Target, an Actinomycetota cysteine dioxygenase: MLSTPVFSGPTRPRSTSRSVSTLPTRLRPPDLLRITDQGASDVLEGRFDHLLPGGGLWPTDERWATRLHSDDDLDVWLISWVPERSTELHDHAGSLGALTVLSGSLLEYRWAGTELKERHLDAGDQAAFPLGWVHDVMHDPASNTTGPTLSVHAYSPPLTAMSYYEVTERATLRRTRSELTAEPEKATR

Starting minibinder, 67 residues: MRSPAEEAEVRRRVRRFYARLLASQGLSEEEIARYRVRRPRRRREDGSETIFYTPEPYRPDDEEARR

Modelled complex:
Amino acid sequence: MLSTPVFSGPTRPRSTSRSVSTLPTRLRPPDLLRITDQGASDVLEGRFDHLLPGGGLWPTDERWATRLHSDDDLDVWLISWVPERSTELHDHAGSLGALTVLSGSLLEYRWAGTELKERHLDAGDQAAFPLGWVHDVMHDPASNTTGPTLSVHAYSPPLTAMSYYEVTERATLRRTRSELTAEPEKATR
Amino acid sequence: MRSPAEEAEVRRRVRRFYARLLASQGLSEEEIARYRVRRPRRRREDGSETIFYTPEPYRPDDEEARR
Repeated sequence: MLSTPVFSGPTRPRSTSRSVSTLPTRLRPPDLLRITDQGASDVLEGRFDHLLPGGGLWPTDERWATRLHSDDDLDVWLISWVPERSTELHDHAGSLGALTVLSGSLLEYRWAGTELKERHLDAGDQAAFPLGWVHDVMHDPASNTTGPTLSVHAYSPPLTAMSYYEVTERATLRRTRSELTAEPEKATR
Repeated sequence: MRSPAEEAEVRRRVRRFYARLLASQGLSEEEIARYRVRRPRRRREDGSETIFYTPEPYRPDDEEARR
């Protein structure tokens, strides 16, 4: 069944009314979670083998990352994590984020207003990051048995900046710097 | 949704991915053969379950339950 008349006149003031949300993106946290879940599945099933480290040599002494997908609304990344490295406390500025762990485990510390709260994320687990989420993420030392931890991350809109923080002696959050960057987690190129 | 044949192919691909990961750590083929792939059974906070297989080592007790 075809219905069609669609085009409104060629040169005119287009309607400025906004029925769409004023949120930073139309992709919502549940969308990002599903995207990272599918991304993890696709990685494990070999769809992105052409992007993986050559010769199957995963870095074991430095963080590594590659972009799996990029468009105007969405960046998706594969990140590997090694022991004794962390991201520092940071946010994602105006982007929503999510991750799925596909192998190994991550330890996350999140700023909860007066203290950091920790969360362990094992293979198969997910997390979403609304605007204003400040956290520090690292390989979970309790899982150091099989190689680097791997996770798939999605950001919408694509990252353009991150701010970094420290917790003060008075249990407050102080911004220490901001960086213009599209690359999450300062991964090695 | 997947047929048994499709699931078997998925498990083979995941196992291949995992073998590469373990080999980068210096494990031999014999050592890698002691690891398995399985689907995590833990429910997520939203009630969903993981849609993919993950690698993990065999534990000694895993074989015991097969009797």

The site combined a hydrophobic patch (target V43, L44, L52, W58 and L150) with acidic residues (target D37, E45 and D49). The binder's helix laid F17 and L21 against the patch, while its strands placed R44 beside target D37 and F52 against target A40 and L44. All complexes here were modeled, and all binding outcomes are predictions drawn from them, not measurements. Each mutant was built on the baseline, the best design up to that point.

## Mutant 1

F52H, Y53L and T54V left predicted affinity about the same. On the second strand, histidine gave up phenylalanine's contacts with target T100 and L102 but hydrogen-bonded to target D37, perhaps an even trade. V54 settled against target A123, and position 53 stayed peripheral. The starting design remained the baseline.

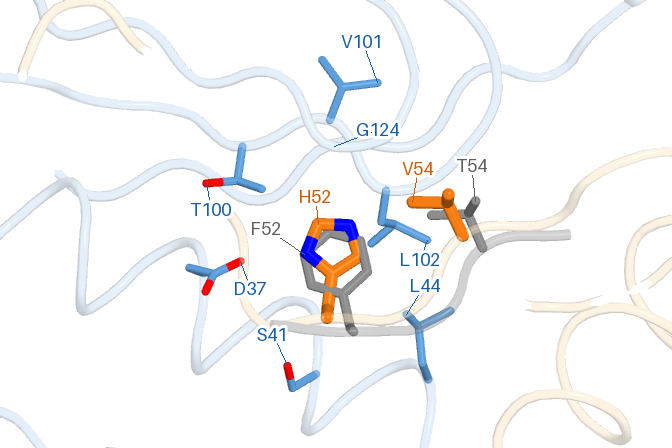
F52H and T54V near target D37, L44 and L102, with old side chains gray, new ones orange and target residues blue. Here and below, any dashes link polar atoms that lie close in one sampled model; the text counts only contacts that most of the models share.

## Mutant 2

P40I, R42K and S48R gave a predicted gain. Positions 42 and 48 had lacked steady contacts. Now K42 formed a salt bridge with target D125, and R48 formed one with target D37 while lying against target R34, despite their like charges. I40 only grazed target A123. The new charge pairs plausibly explained the gain, although no substitution was tested alone. This mutant became the baseline.

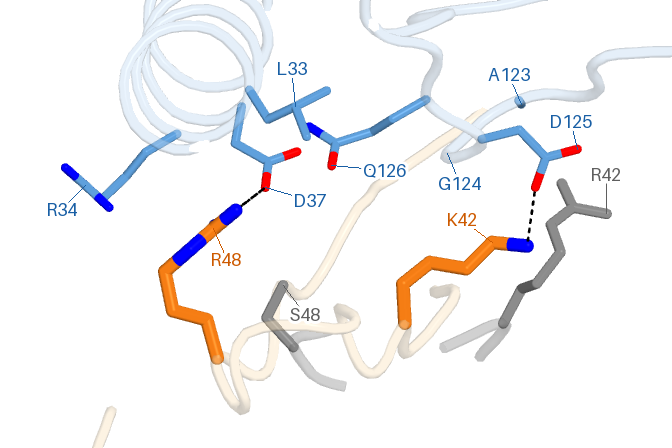
R42K and S48R near target R34, D37 and D125, with the old binder laid onto the new pose.

## Mutant 3

With V10H, I40W and F52R, predicted affinity fell. R52 gained a salt bridge to target D37 but lost the ring's packing against target A40 and T100. H10 added a hydrogen bond to target E45, and W40 stayed peripheral. The polar gains may not have repaid the lost packing.

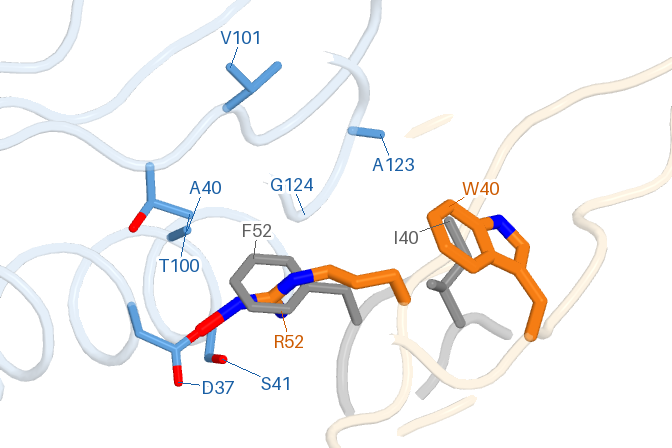
F52R and I40W near target D37, A40 and A123.

## Mutant 4

R13G and I40L were predicted to be harmful together. Glycine removed the side chain resting on target E45, and its flexibility may have loosened the helix. Closer contact between L40 and target A123 did not compensate.

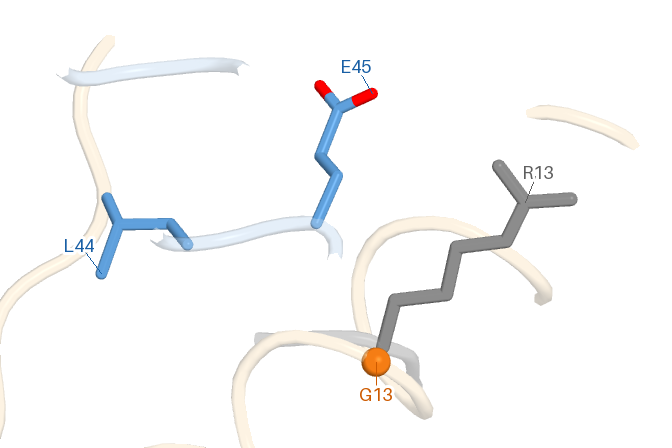
R13G near target L44 and E45.

## Mutant 5

R44Y with R48W produced a predicted loss. Both arginines had paired with target D37, and R44 had also hydrogen-bonded to target Q126 and the backbone of G124. The rings lay against target R34 but replaced none of these bonds. Binder K42 switched from target D125 to D37, apparently an inadequate substitute.

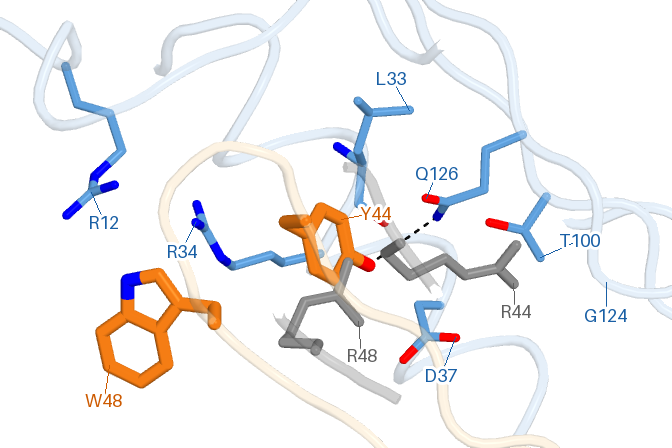
R44Y and R48W near target R34, D37 and Q126.

## Mutant 6

L22V, L27K and Y53R were expected to hurt binding. The shorter V22 no longer reached target T146, although K27 still did, and position 53 remained marginal. Binder R44 also lost its hydrogen bond to target Q126. No single cause stood out.

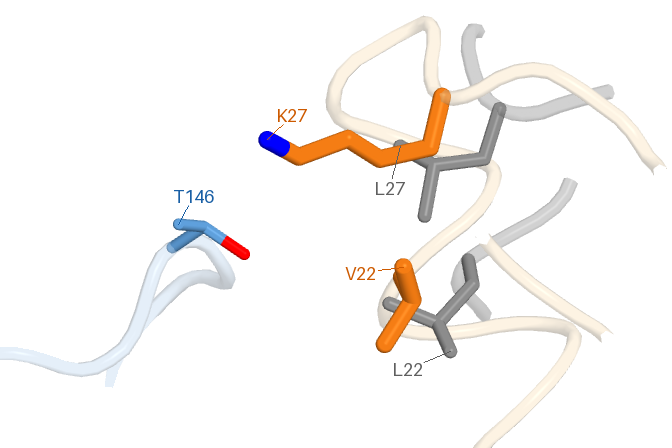
L27K and L22V near target T146.

## Mutant 7

F17S and D46E caused a large predicted loss, and the binder could no longer be placed reliably. F17 had spanned the hydrophobic patch, which a small, polar serine could hardly cover. In the loop between the strands, D46 had formed a salt bridge with target R34. Glutamate preserved that charge, making F17S the likelier cause.

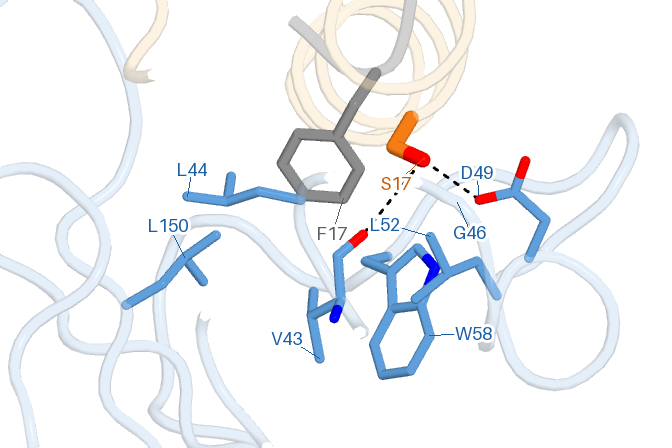
F17S near target V43, L44, L52, W58 and L150.

## Mutant 8

Predicted affinity dropped with R44S and T54E. Serine was too short to maintain arginine's bonds to target D37, G124 and Q126, and merely brushed Q126. E54 also drew away from target A123. The result again suggested that position 44 needed reach and positive charge.

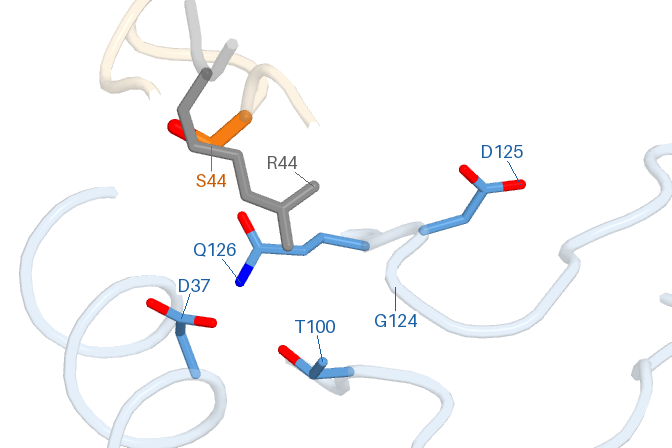
R44S near target D37, G124 and Q126.

## Mutant 9

L21V and R48H led to a predicted loss. Valine kept target W58 and P148 but fell short of L150. Histidine, shorter than arginine and mostly uncharged, made no steady contact. Since binder R44 also lost its salt bridge, target D37 was left without either arginine, a plausible cost.

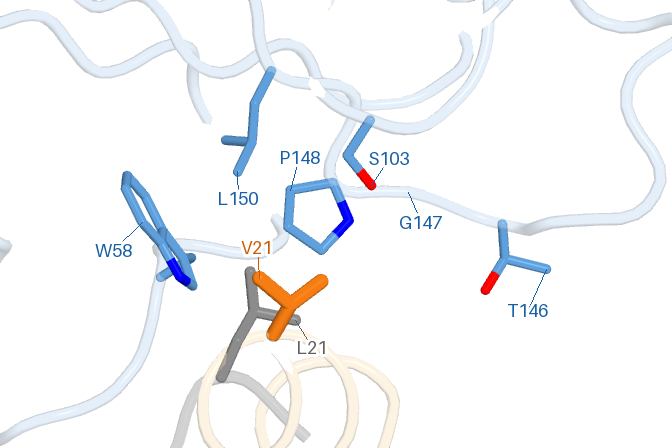
L21V near target W58, P148 and L150.

## Mutant 10

R13K, L27M and R43P were predicted to be harmless, though no improvement. Lysine preserved the positive charge and the packing against target E45 that glycine had removed. M27 loosened its contact with target T146, and position 43 stayed off the interface. The substitutions were not kept.

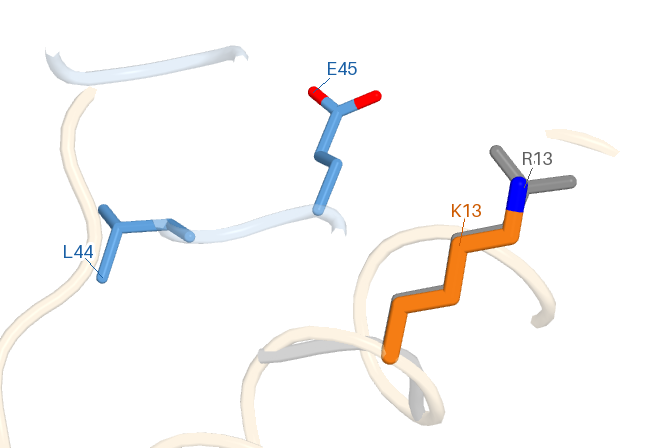
R13K near target L44 and E45.

## Mutant 11

With V14L, F17Y and Q25L, predicted affinity fell sharply. Of phenylalanine's partners, tyrosine retained only target W58, perhaps because its hydroxyl fitted poorly among nonpolar side chains. L14 still met target L44, and L25 added contacts with target T60 and T146, but these did not rescue the mutant.

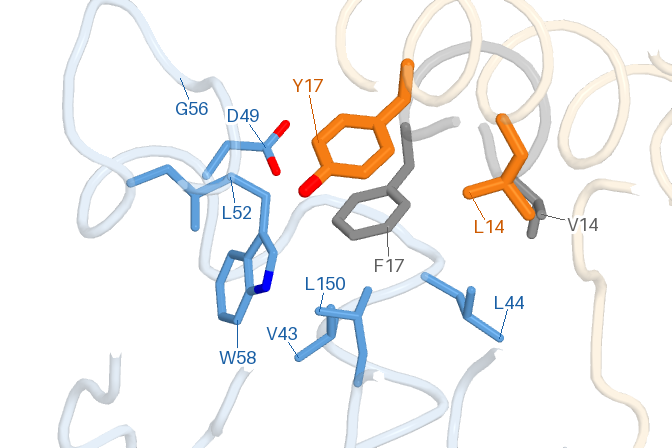
F17Y and V14L near target V43, L44 and W58.

## Mutant 12

Y35M and T50A were predicted to be helpful. Position 35 made no steady target contact before or after, and alanine surrendered threonine's hydrogen bond to target D37, so direct contacts did not explain the gain. Elsewhere, binder F52 regained target L44, I40 settled against target A123, and R13 formed a salt bridge with target E45. The binder may have seated itself better. This mutant became the baseline.

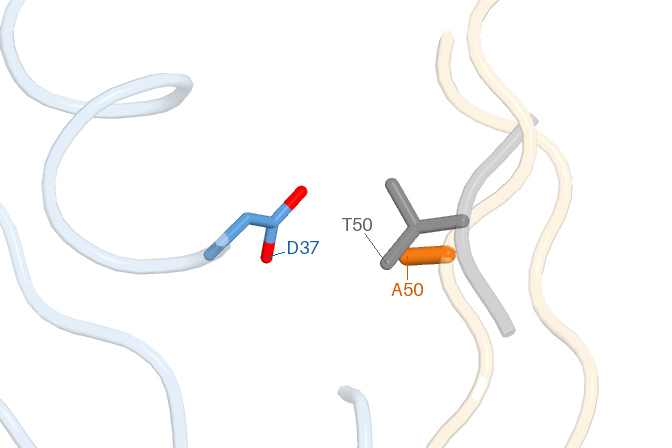
T50A near target D37.

## Mutant 13

V14I, R20M and L22K lowered predicted affinity. I14 kept target L44, and M20 exchanged a faint contact with target D49 for packing against target G56. K22 lost target T146, as valine had, suggesting that leucine suited this edge of the site. Binder R13 also lost its salt bridge.

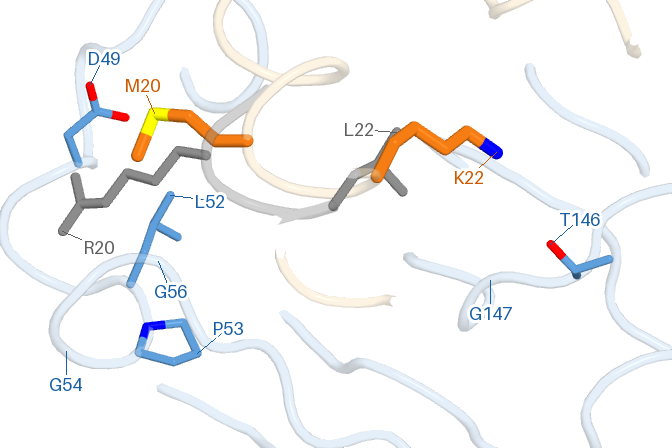
R20M and L22K near target D49, G56 and T146.

## Mutant 14

A large predicted loss followed L22I and R44Y. Tyrosine touched target D37 and Q126 and kept the hydrogen bond to the target G124 backbone, but it could not form a salt bridge. Contact alone seemed no replacement for charge. I22 also weakened the packing against target T146.

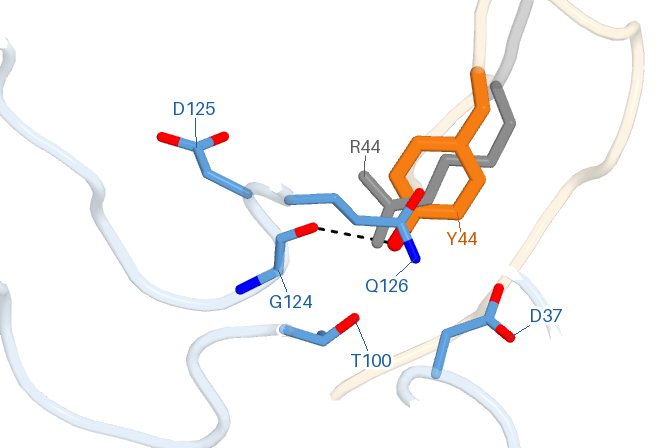
R44Y near target D37, G124 and Q126.

## Mutant 15

L22I, I40P and R44Q were expected to hurt greatly, and no dependable binding arrangement emerged. The replaced residues had contacted target T146, A123 and D37, respectively. Proline had been tolerated at position 40 in the starting design, whereas glutamine removed the charge at 44, making it the stronger suspect.

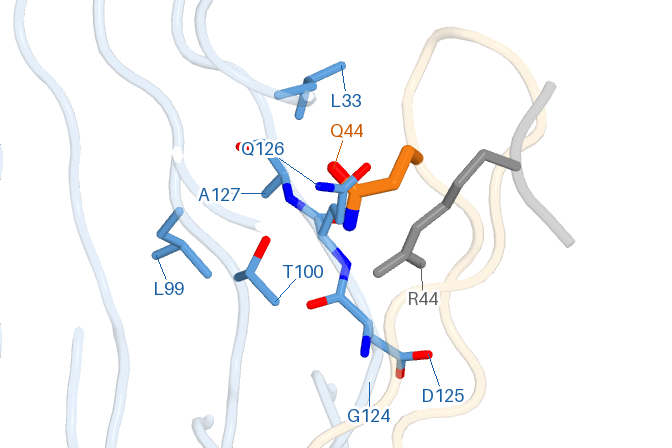
R44Q near target G124 and Q126, with the mutant laid onto the earlier design's pose.

## Mutant 16

Predicted affinity fell steeply with F17L, L22I and R48Q. Leucine retained target V43 and L44 but missed L52 and L150, so hydrophobicity without the ring's reach seemed insufficient. Q48 lost target R34 and D37, while I22 still met target T146. The binder's N-terminal contacts with target E45 also disappeared.

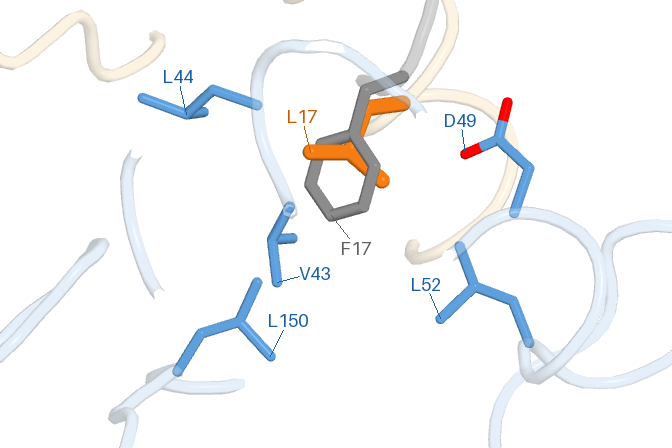
F17L near target V43, L44, L52 and L150.

## Mutant 17

R13P, R44F and P55E gave a large predicted loss. Phenylalanine rested against target Q126 without any of arginine's polar bonds. P13 forfeited the salt bridge to target E45 and, lacking a backbone NH, may have distorted the helix. E55 made no steady contact where proline had made faint ones.

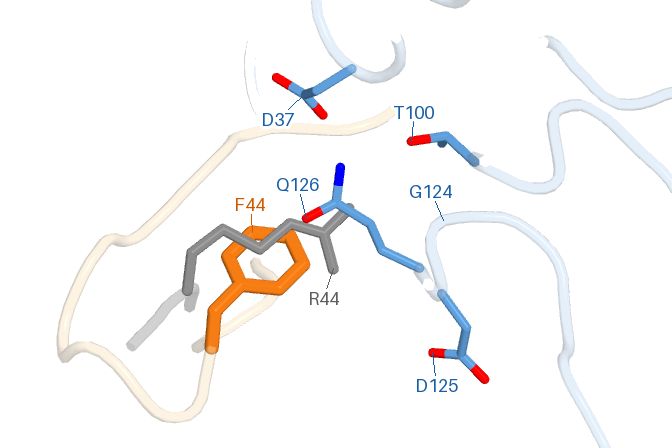
R44F near target D37, G124 and Q126.

## Mutant 18

R20A and L21M made no clear difference to predicted affinity. R20 had only skimmed target D49, so little was sacrificed. Methionine kept target W58 and P148 and, unlike valine, reached L150. The baseline stood.

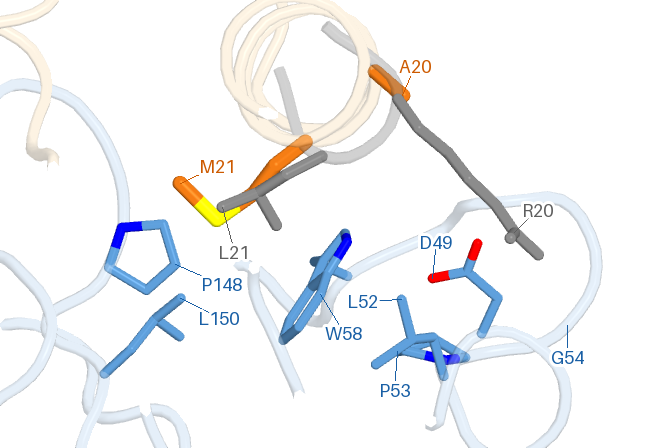
L21M and R20A near target D49, W58 and L150.

## The final design

Mutant 12 was the best overall, carrying Y35M, P40I, R42K, S48R and T50A. It showed a large predicted gain over the start and a confidently modeled interface.

Final sequence: MRSPAEEAEVRRRVRRFYARLLASQGLSEEEIARMRVRRIRKRREDGREAIFYTPEPYRPDDEEARR

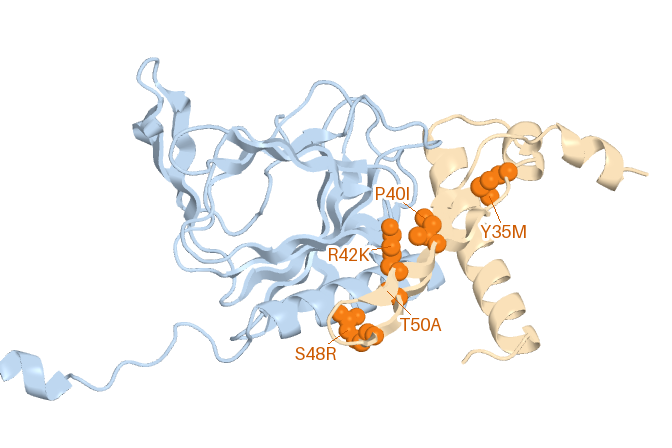
The final complex, with the target pale blue, the binder pale orange and side chains that differ from the start as orange spheres.

## What the target wants

Because substitutions came in groups, preferences at single positions were inferences. On the binder's helix, the predictions favored phenylalanine at 17 to cover the hydrophobic patch, leucine or methionine at 21 against target W58 and P148, leucine at 22 beside target T146, and arginine or lysine at 13 beside target E45.

On the strands, they favored arginines at 44 and 48 to pair with target D37, lysine at 42 for target D125, and phenylalanine or histidine at 52 against target A40 and L44. The hydrogen bond from position 50 appeared dispensable.

The predictions argued against smaller or more polar side chains at 17, glycine or proline at 13, and uncharged residues at 44 or 48, even bulky ones that still touched the target.